Designing a minibinder against a CRM domain-containing protein

The binder covers a helix of its target, a CRM domain-containing protein, along with a neighbouring strand and loops. This surface mixes lysines and arginines with histidines and nonpolar side chains.

Target sequence: MLTGKQKRFLRAKAHHLKPIFQVGKDGVNENMLTQVSEALEKRELIKVNVLQNCLEDKEDVAEQLVNGTNAELVQIIGATIVLYRESEEHKTIELP

The binder has 64 residues and meets the target with two helices.

Starting sequence: NEYVRKFASYATYLSLLIRDTERVVERYPGSPRGRRAERLLAYLREEKRGVRADLREAEEKAAQ

Predicted structure:
């Protein structure tokens, strides 16, 4: 479980990142969860963009991503969801 | 120091986003969009306050 300081560090680190996934009207499906999980293993910290045509609230999308990938929710800001999961084989981020 | 640089850059980003969010609140008063913007604004201001506190703490430690 991440501390408040650890989450703030991740948010500061994440603001330079560009989203690598887009959630549109089809929402979150199993293929997306698989791809997001693989990206988390490789990168640990990623952004997901929620498109304007998405019918679900960003909070609901975030919950599905967190539950489906066992990630930590770092931030929901604007149209962007920031997720973190410590990599088992490619650890690159050192938390404070 | 990377920690200081990351937080300083993030504080600037938060300031810009706060300004944009204030414009949305002013444009859509009393609407669902305006209320969502007000909630976001509160979050951003709290986040910026935390970032500034972290920066002060880091700078104080560097001065010791």
């Amino acid at each position: 479980m991440l501390t408040g300081k650890q989450k703030r560090f991740l948010r500061a680190k994440a603001h330079h990142l560009k989203p690598i996934f887009q959630v549109g009207k089809d929402g979150v499906n199993e293929n997306m969860l698989t791809q997001v999980s693989e990206a988390l293993e490789k990168r640990e910290l990623i952004k997901v963009n929620v498109l304007q045509n998405c019918l679900e609230d960003k909070e609901d999308v975030a919950e599905q991503l967190v539950n489906g990938t066992n990630a930590e929710l770092v931030q929901i800001i604007g149209a962007t969801i920031v997720l973190y999961r410590e990599s088992e084989e490619h650890k690159t981020i050192e938390l404070p | 120091n990377e920690y200081v640089r990351k937080f300083a850059s993030y504080a600037t980003y938060l300031s810009l986003l706060i300004r944009d969010t204030e414009r949305v609140v002013e444009r859509y008063p009393g609407s669902p969009r305006g209320r969502r913007a007000e909630r976001l604004l509160a979050y951003l201001r709290e986040e910026k306050r935390g970032v500034r506190a972290d920066l002060r703490e880091a700078e104080e430690k560097a001065a010791q």

Every structure and outcome here is a computed prediction, untested by experiment. Each mutant is made from, and compared with, the working design, meaning the best binder so far.

1. Binder Ser9, in the first helix, hydrogen-bonds to target His15 and His16. How would you characterise the effect of Ser9Arg on binding? Prediction: Unfavourable; binding suffers. The mutant has no reliable bound position and is set aside. A long, positive side chain probably suits this already basic surface poorly.

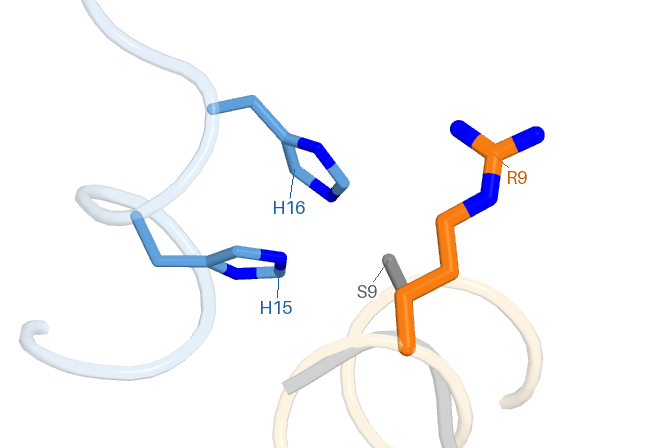
Ser9Arg beside target His15 and His16, with the old side chain gray, the new one orange and target residues blue. Only one of the repeated predictions is pictured each time, with dashes for its possible hydrogen bonds; the text follows the consensus of the predictions, so the two can differ.

2. Binder Tyr43, in the second helix, hydrogen-bonds to Gln75 on the target's strand. Does Tyr43Phe improve affinity? Prediction: No, affinity drops. The complex becomes uncertain, and tyrosine stays. Phenylalanine lacks only the hydroxyl, which suggests that the hydrogen bond matters.

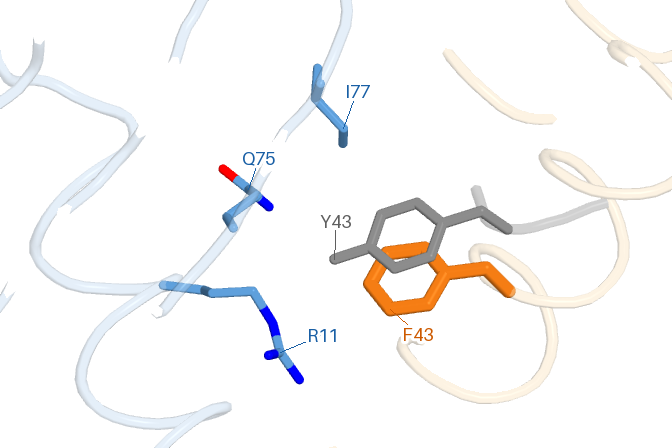
Tyr43Phe with target Arg11, Gln75 and Ile77.

3. Binder Ser9 bonds to the two target histidines, while Val24, in the same binder helix, has no lasting target contact. Do Ser9Asp and Val24Thr together make the binder less effective? Prediction: No, more effective, and both enter the working design. Asp9 hydrogen-bonds to target His16 and rests against it, while Thr24 makes no steady contact. A short acid plausibly suits the basic surroundings, but neither substitution is tested alone.

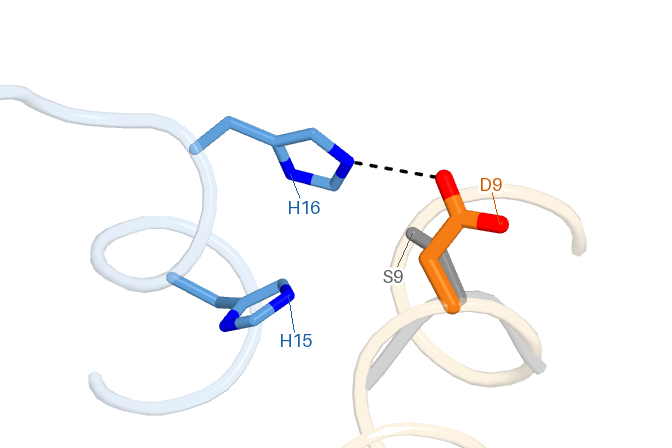
Ser9Asp with target His15 and His16.

4. Binder Val51, in the second helix, just grazes target Arg8. How does Val51Arg affect recognition of the target? Prediction: Recognition suffers greatly. No dependable binding arrangement emerges, and valine stays. The new arginine may crowd and repel the target's own.

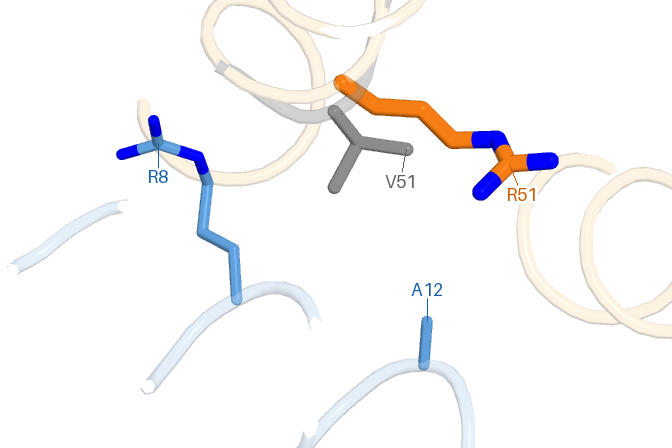
Val51Arg laid onto the earlier design's pose, with target Arg8 and Ala12.

5. Leu17 in the binder's first helix lies against target Ile77, which Leu44 in its second helix only brushes. What effect do Leu17Met and Leu44Val have on binding? Prediction: Unfavourable; binding suffers, so both leucines stay. Met17 still meets Ile77, but Val44 has no stable partner. Binder Tyr43 and Val51 gain packing against target Ile77 and Arg8 respectively, while binder Asp9 loses its hold on target His16. That loss may outweigh the gains.

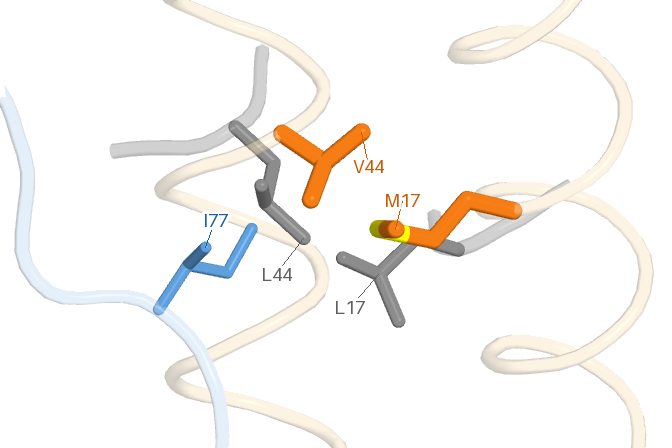
Leu17Met and Leu44Val with target Ile77.

6. Binder Asp9 bonds to and packs against target His16, and Glu57 in the binder's second helix forms a salt bridge with target Lys5. Do Asp9Thr and Glu57Leu improve affinity? Prediction: No, affinity drops sharply. The mutant cannot be placed with confidence and is discarded. Removing two acids probably weakens attraction to the basic surface, though each one's share is unknown.

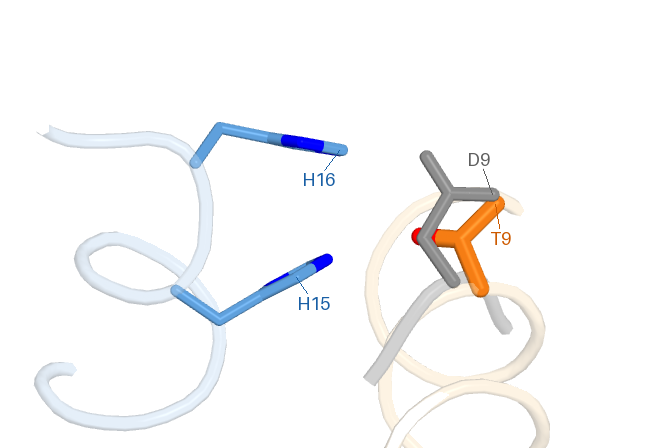
Asp9Thr with target His15 and His16.

7. Binder Tyr10, in the first helix, nestles against target Arg11, Ala12 and His15 and hydrogen-bonds to Gln75. Does Tyr10Leu render the binder less effective? Prediction: Yes, far less effective. Its position on the target becomes unclear, and tyrosine stays. Leucine is hydrophobic but probably cannot replace the broad, flat ring.

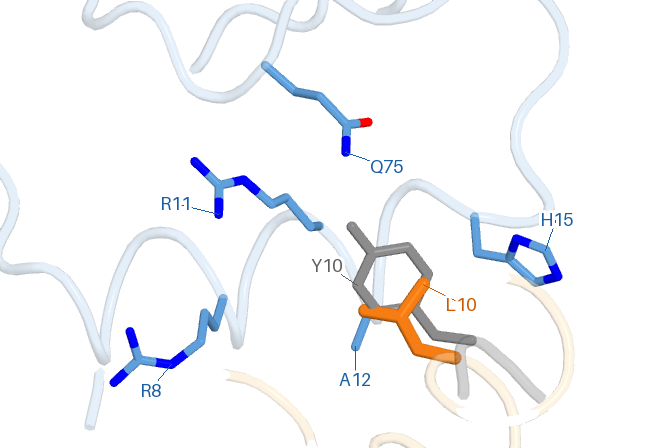
Tyr10Leu with target Arg8, Arg11, Ala12, His15 and Gln75.

8. Binder Tyr10 still touches target Arg11, Ala12, His15 and Gln75. What does Tyr10Glu do to recognition? Prediction: Recognition suffers greatly. No convincing complex forms, and the mutant is dropped. Glutamate could in principle pair with target Arg11, but charge seems a poor substitute for the ring's packing.

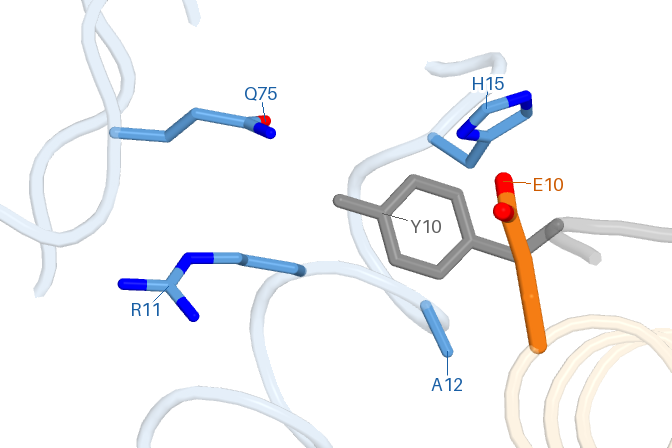
Tyr10Glu with target Arg11, Ala12, His15 and Gln75.

9. Binder Gly50, in the second helix, makes glancing contact with target Arg8. How would you characterise the effect of Gly50Val? Prediction: Unfavourable; binding suffers. The bound arrangement is unresolved, and glycine stays. A branched side chain may take up room that the target arginine needs.

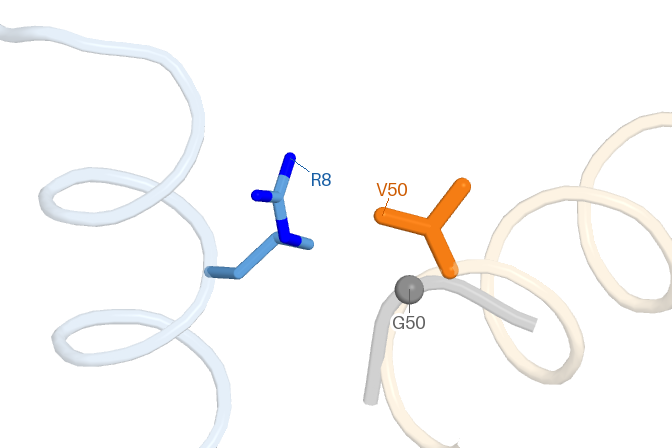
Gly50Val with target Arg8.

10. Binder Leu17 rests on target Ile77. Does Leu17Met alone improve affinity? Prediction: No, affinity drops, and leucine stays. Methionine keeps the contact, while binder Lys6 now lies near the similarly charged target Lys13. That repulsion, or methionine's greater flexibility, may contribute, but the local contacts do not explain the decline.

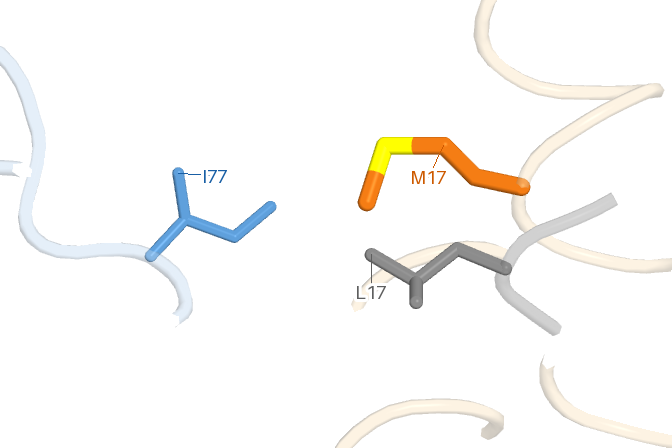
Leu17Met with target Ile77.

11. Binder Glu47, in the second helix, packs against target Arg11 and forms a salt bridge with it. Does Glu47Asp render the binder less effective? Prediction: No, more effective, and it joins the working design. Asp47 keeps the salt bridge without the packing, and binder Val51 now settles against target Arg8. The shorter acid may hold the charge pair with less flexibility and let the helix sit more snugly.

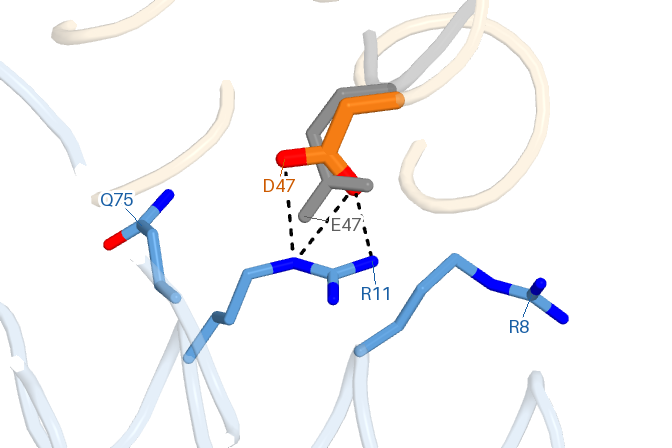
Glu47Asp with target Arg8, Arg11 and Gln75.

12. Binder Val51 now packs against target Arg8. How does Val51Ala affect recognition? Prediction: Recognition suffers greatly. The binder has no well-defined placement, and valine stays. Alanine is probably too small to cover the nonpolar stretch of the arginine side chain.

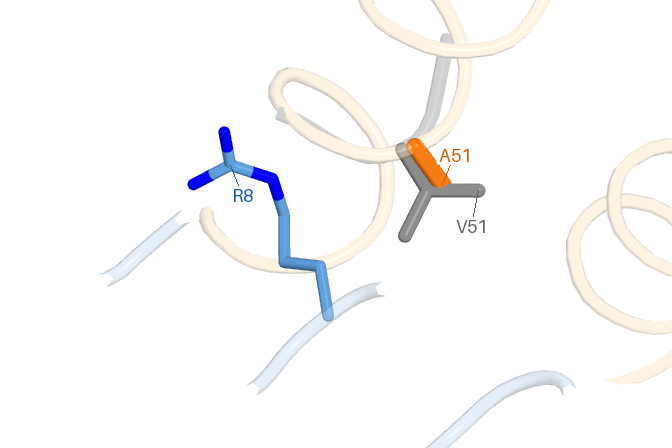
Val51Ala with target Arg8.

13. Binder Val51 leans on target Arg8, and binder Glu57 pairs with target Lys5. What effect do Val51Leu and Glu57Phe have on binding? Prediction: Strongly unfavourable. The mutant yields no trustworthy complex and is set aside. Phenylalanine cannot form the salt bridge and leucine may fit poorly, but their effects cannot be separated.

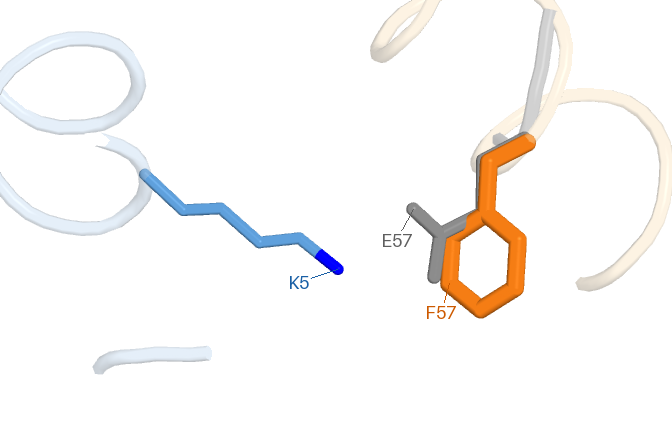
Glu57Phe laid onto the earlier design's pose, with target Lys5.

14. Binder Lys6, in the first helix, lightly touches target Ala12 and His16. Does Lys6Ala improve affinity? Prediction: Yes, affinity improves greatly, and the substitution is carried forward. Ala6 packs against target Phe9. Binder Tyr3 and Phe7 gain packing with target Pro96 and Lys5 respectively, and binder Asp9 gains a hydrogen bond to target His15. In exchange, binder Phe7 leaves target Ala12, Asp9 stops packing against target His16, and binder Tyr10 loses its bond to target Gln75. Removing a long, positive side chain probably eases repulsion and lets the helix seat better.

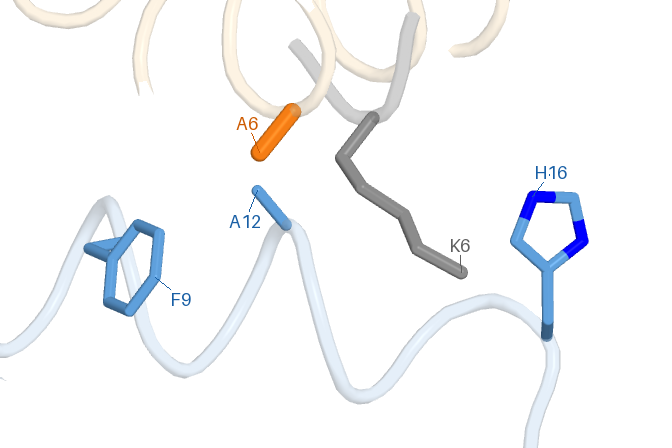
Lys6Ala with target Phe9, Ala12 and His16.

15. Binder Tyr10 continues to lie against target Arg11, Ala12 and His15. Does Tyr10Trp make the binder less effective? Prediction: Yes, far less effective, so tyrosine stays. Tryptophan touches the same residues, but binder Asp9 loses its hydrogen bond to target His15. The larger ring may disturb the fit around that histidine.

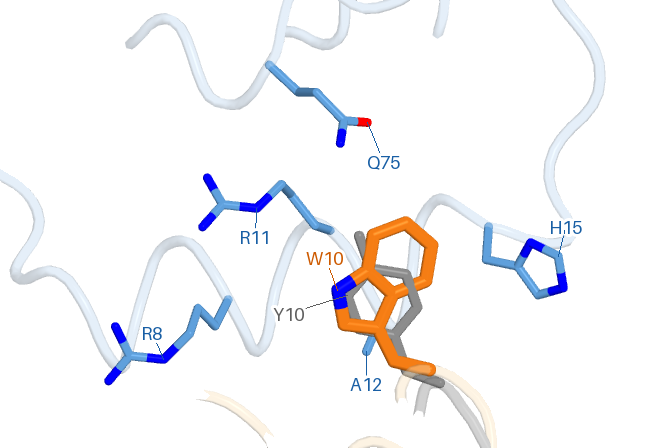
Tyr10Trp with target Arg8, Arg11, Ala12, His15 and Gln75.

16. Binder Asp9 hydrogen-bonds to target His15 and His16, while binder Tyr10 covers target Arg11, Ala12 and His15. What do Asp9Leu and Tyr10Val do to recognition? Prediction: Recognition suffers greatly. The docking is uncertain, and neither is kept. Leucine's side chain cannot hydrogen-bond and valine lacks the ring's reach, so either or both could be responsible.

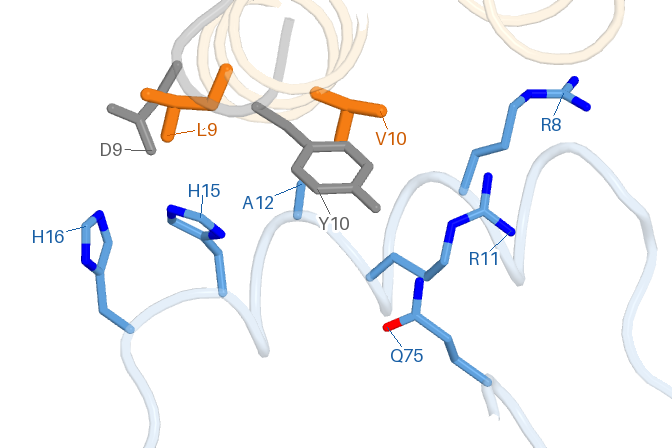
Tyr10Val and Asp9Leu with target Arg8, Arg11, Ala12, His15, His16 and Gln75.

17. Binder Val51 remains against target Arg8. How would you characterise the effect of Val51Tyr? Prediction: Strongly unfavourable. No reliable bound structure emerges, and valine stays. The aromatic ring is probably too bulky for this spot.

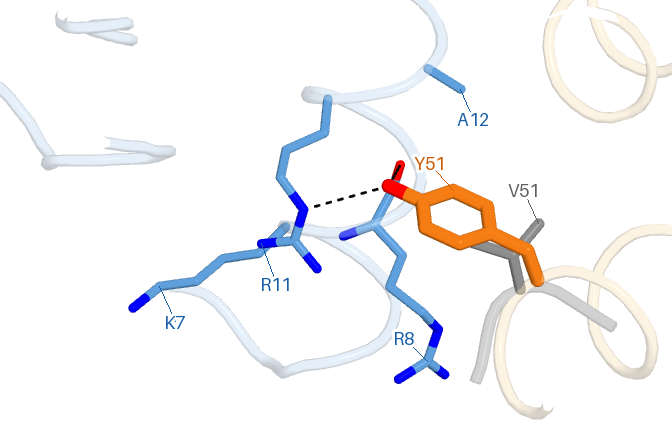
Val51Tyr with target Lys7, Arg8, Arg11 and Ala12.

The best design is mutant 14, which carries Lys6Ala, Ser9Asp, Val24Thr and Glu47Asp. It is predicted to bind far better than the starting design, and its interface is modelled with confidence.

Final sequence: NEYVRAFADYATYLSLLIRDTERTVERYPGSPRGRRAERLLAYLREDKRGVRADLREAEEKAAQ

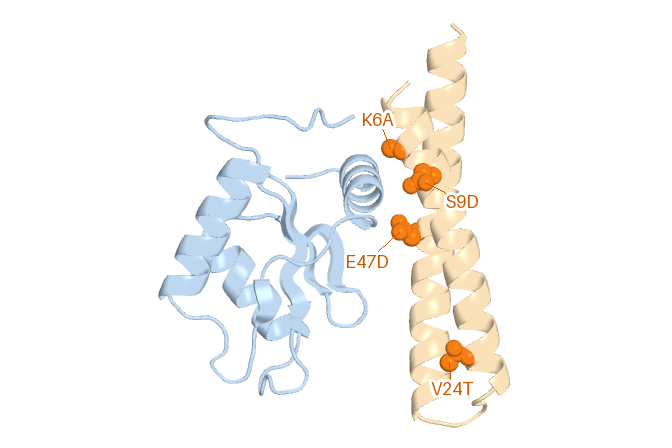
The final complex, with the target pale blue, the binder pale orange and side chains that differ from the start as orange spheres.

The predictions favour a binder that meets this basic surface with acids and closely fitted packing. On the first helix, they favour a small alanine at position 6 against target Phe9, and tyrosine at 10 against target Arg11, Ala12 and His15, where leucine, glutamate and tryptophan all fare much worse. Position 9 appears to suit a short hydrogen-bonding residue such as aspartate, facing the target histidines. At 17, leucine is preferred to methionine.

On the second helix, they favour tyrosine at 43 for its bond to target Gln75, aspartate at 47 opposite target Arg11, and glycine over valine at 50. Position 51 suits valine against target Arg8, with both smaller and larger replacements faring poorly. Binder Glu2, Asp54 and Glu57 pair with target Lys13, Arg8 and Lys5 respectively, although none is tested alone. The predictions argue against positive charge at binder positions 6, 9 and 51, against stripping acids from the interface, and against resizing the side chains at 10 and 51.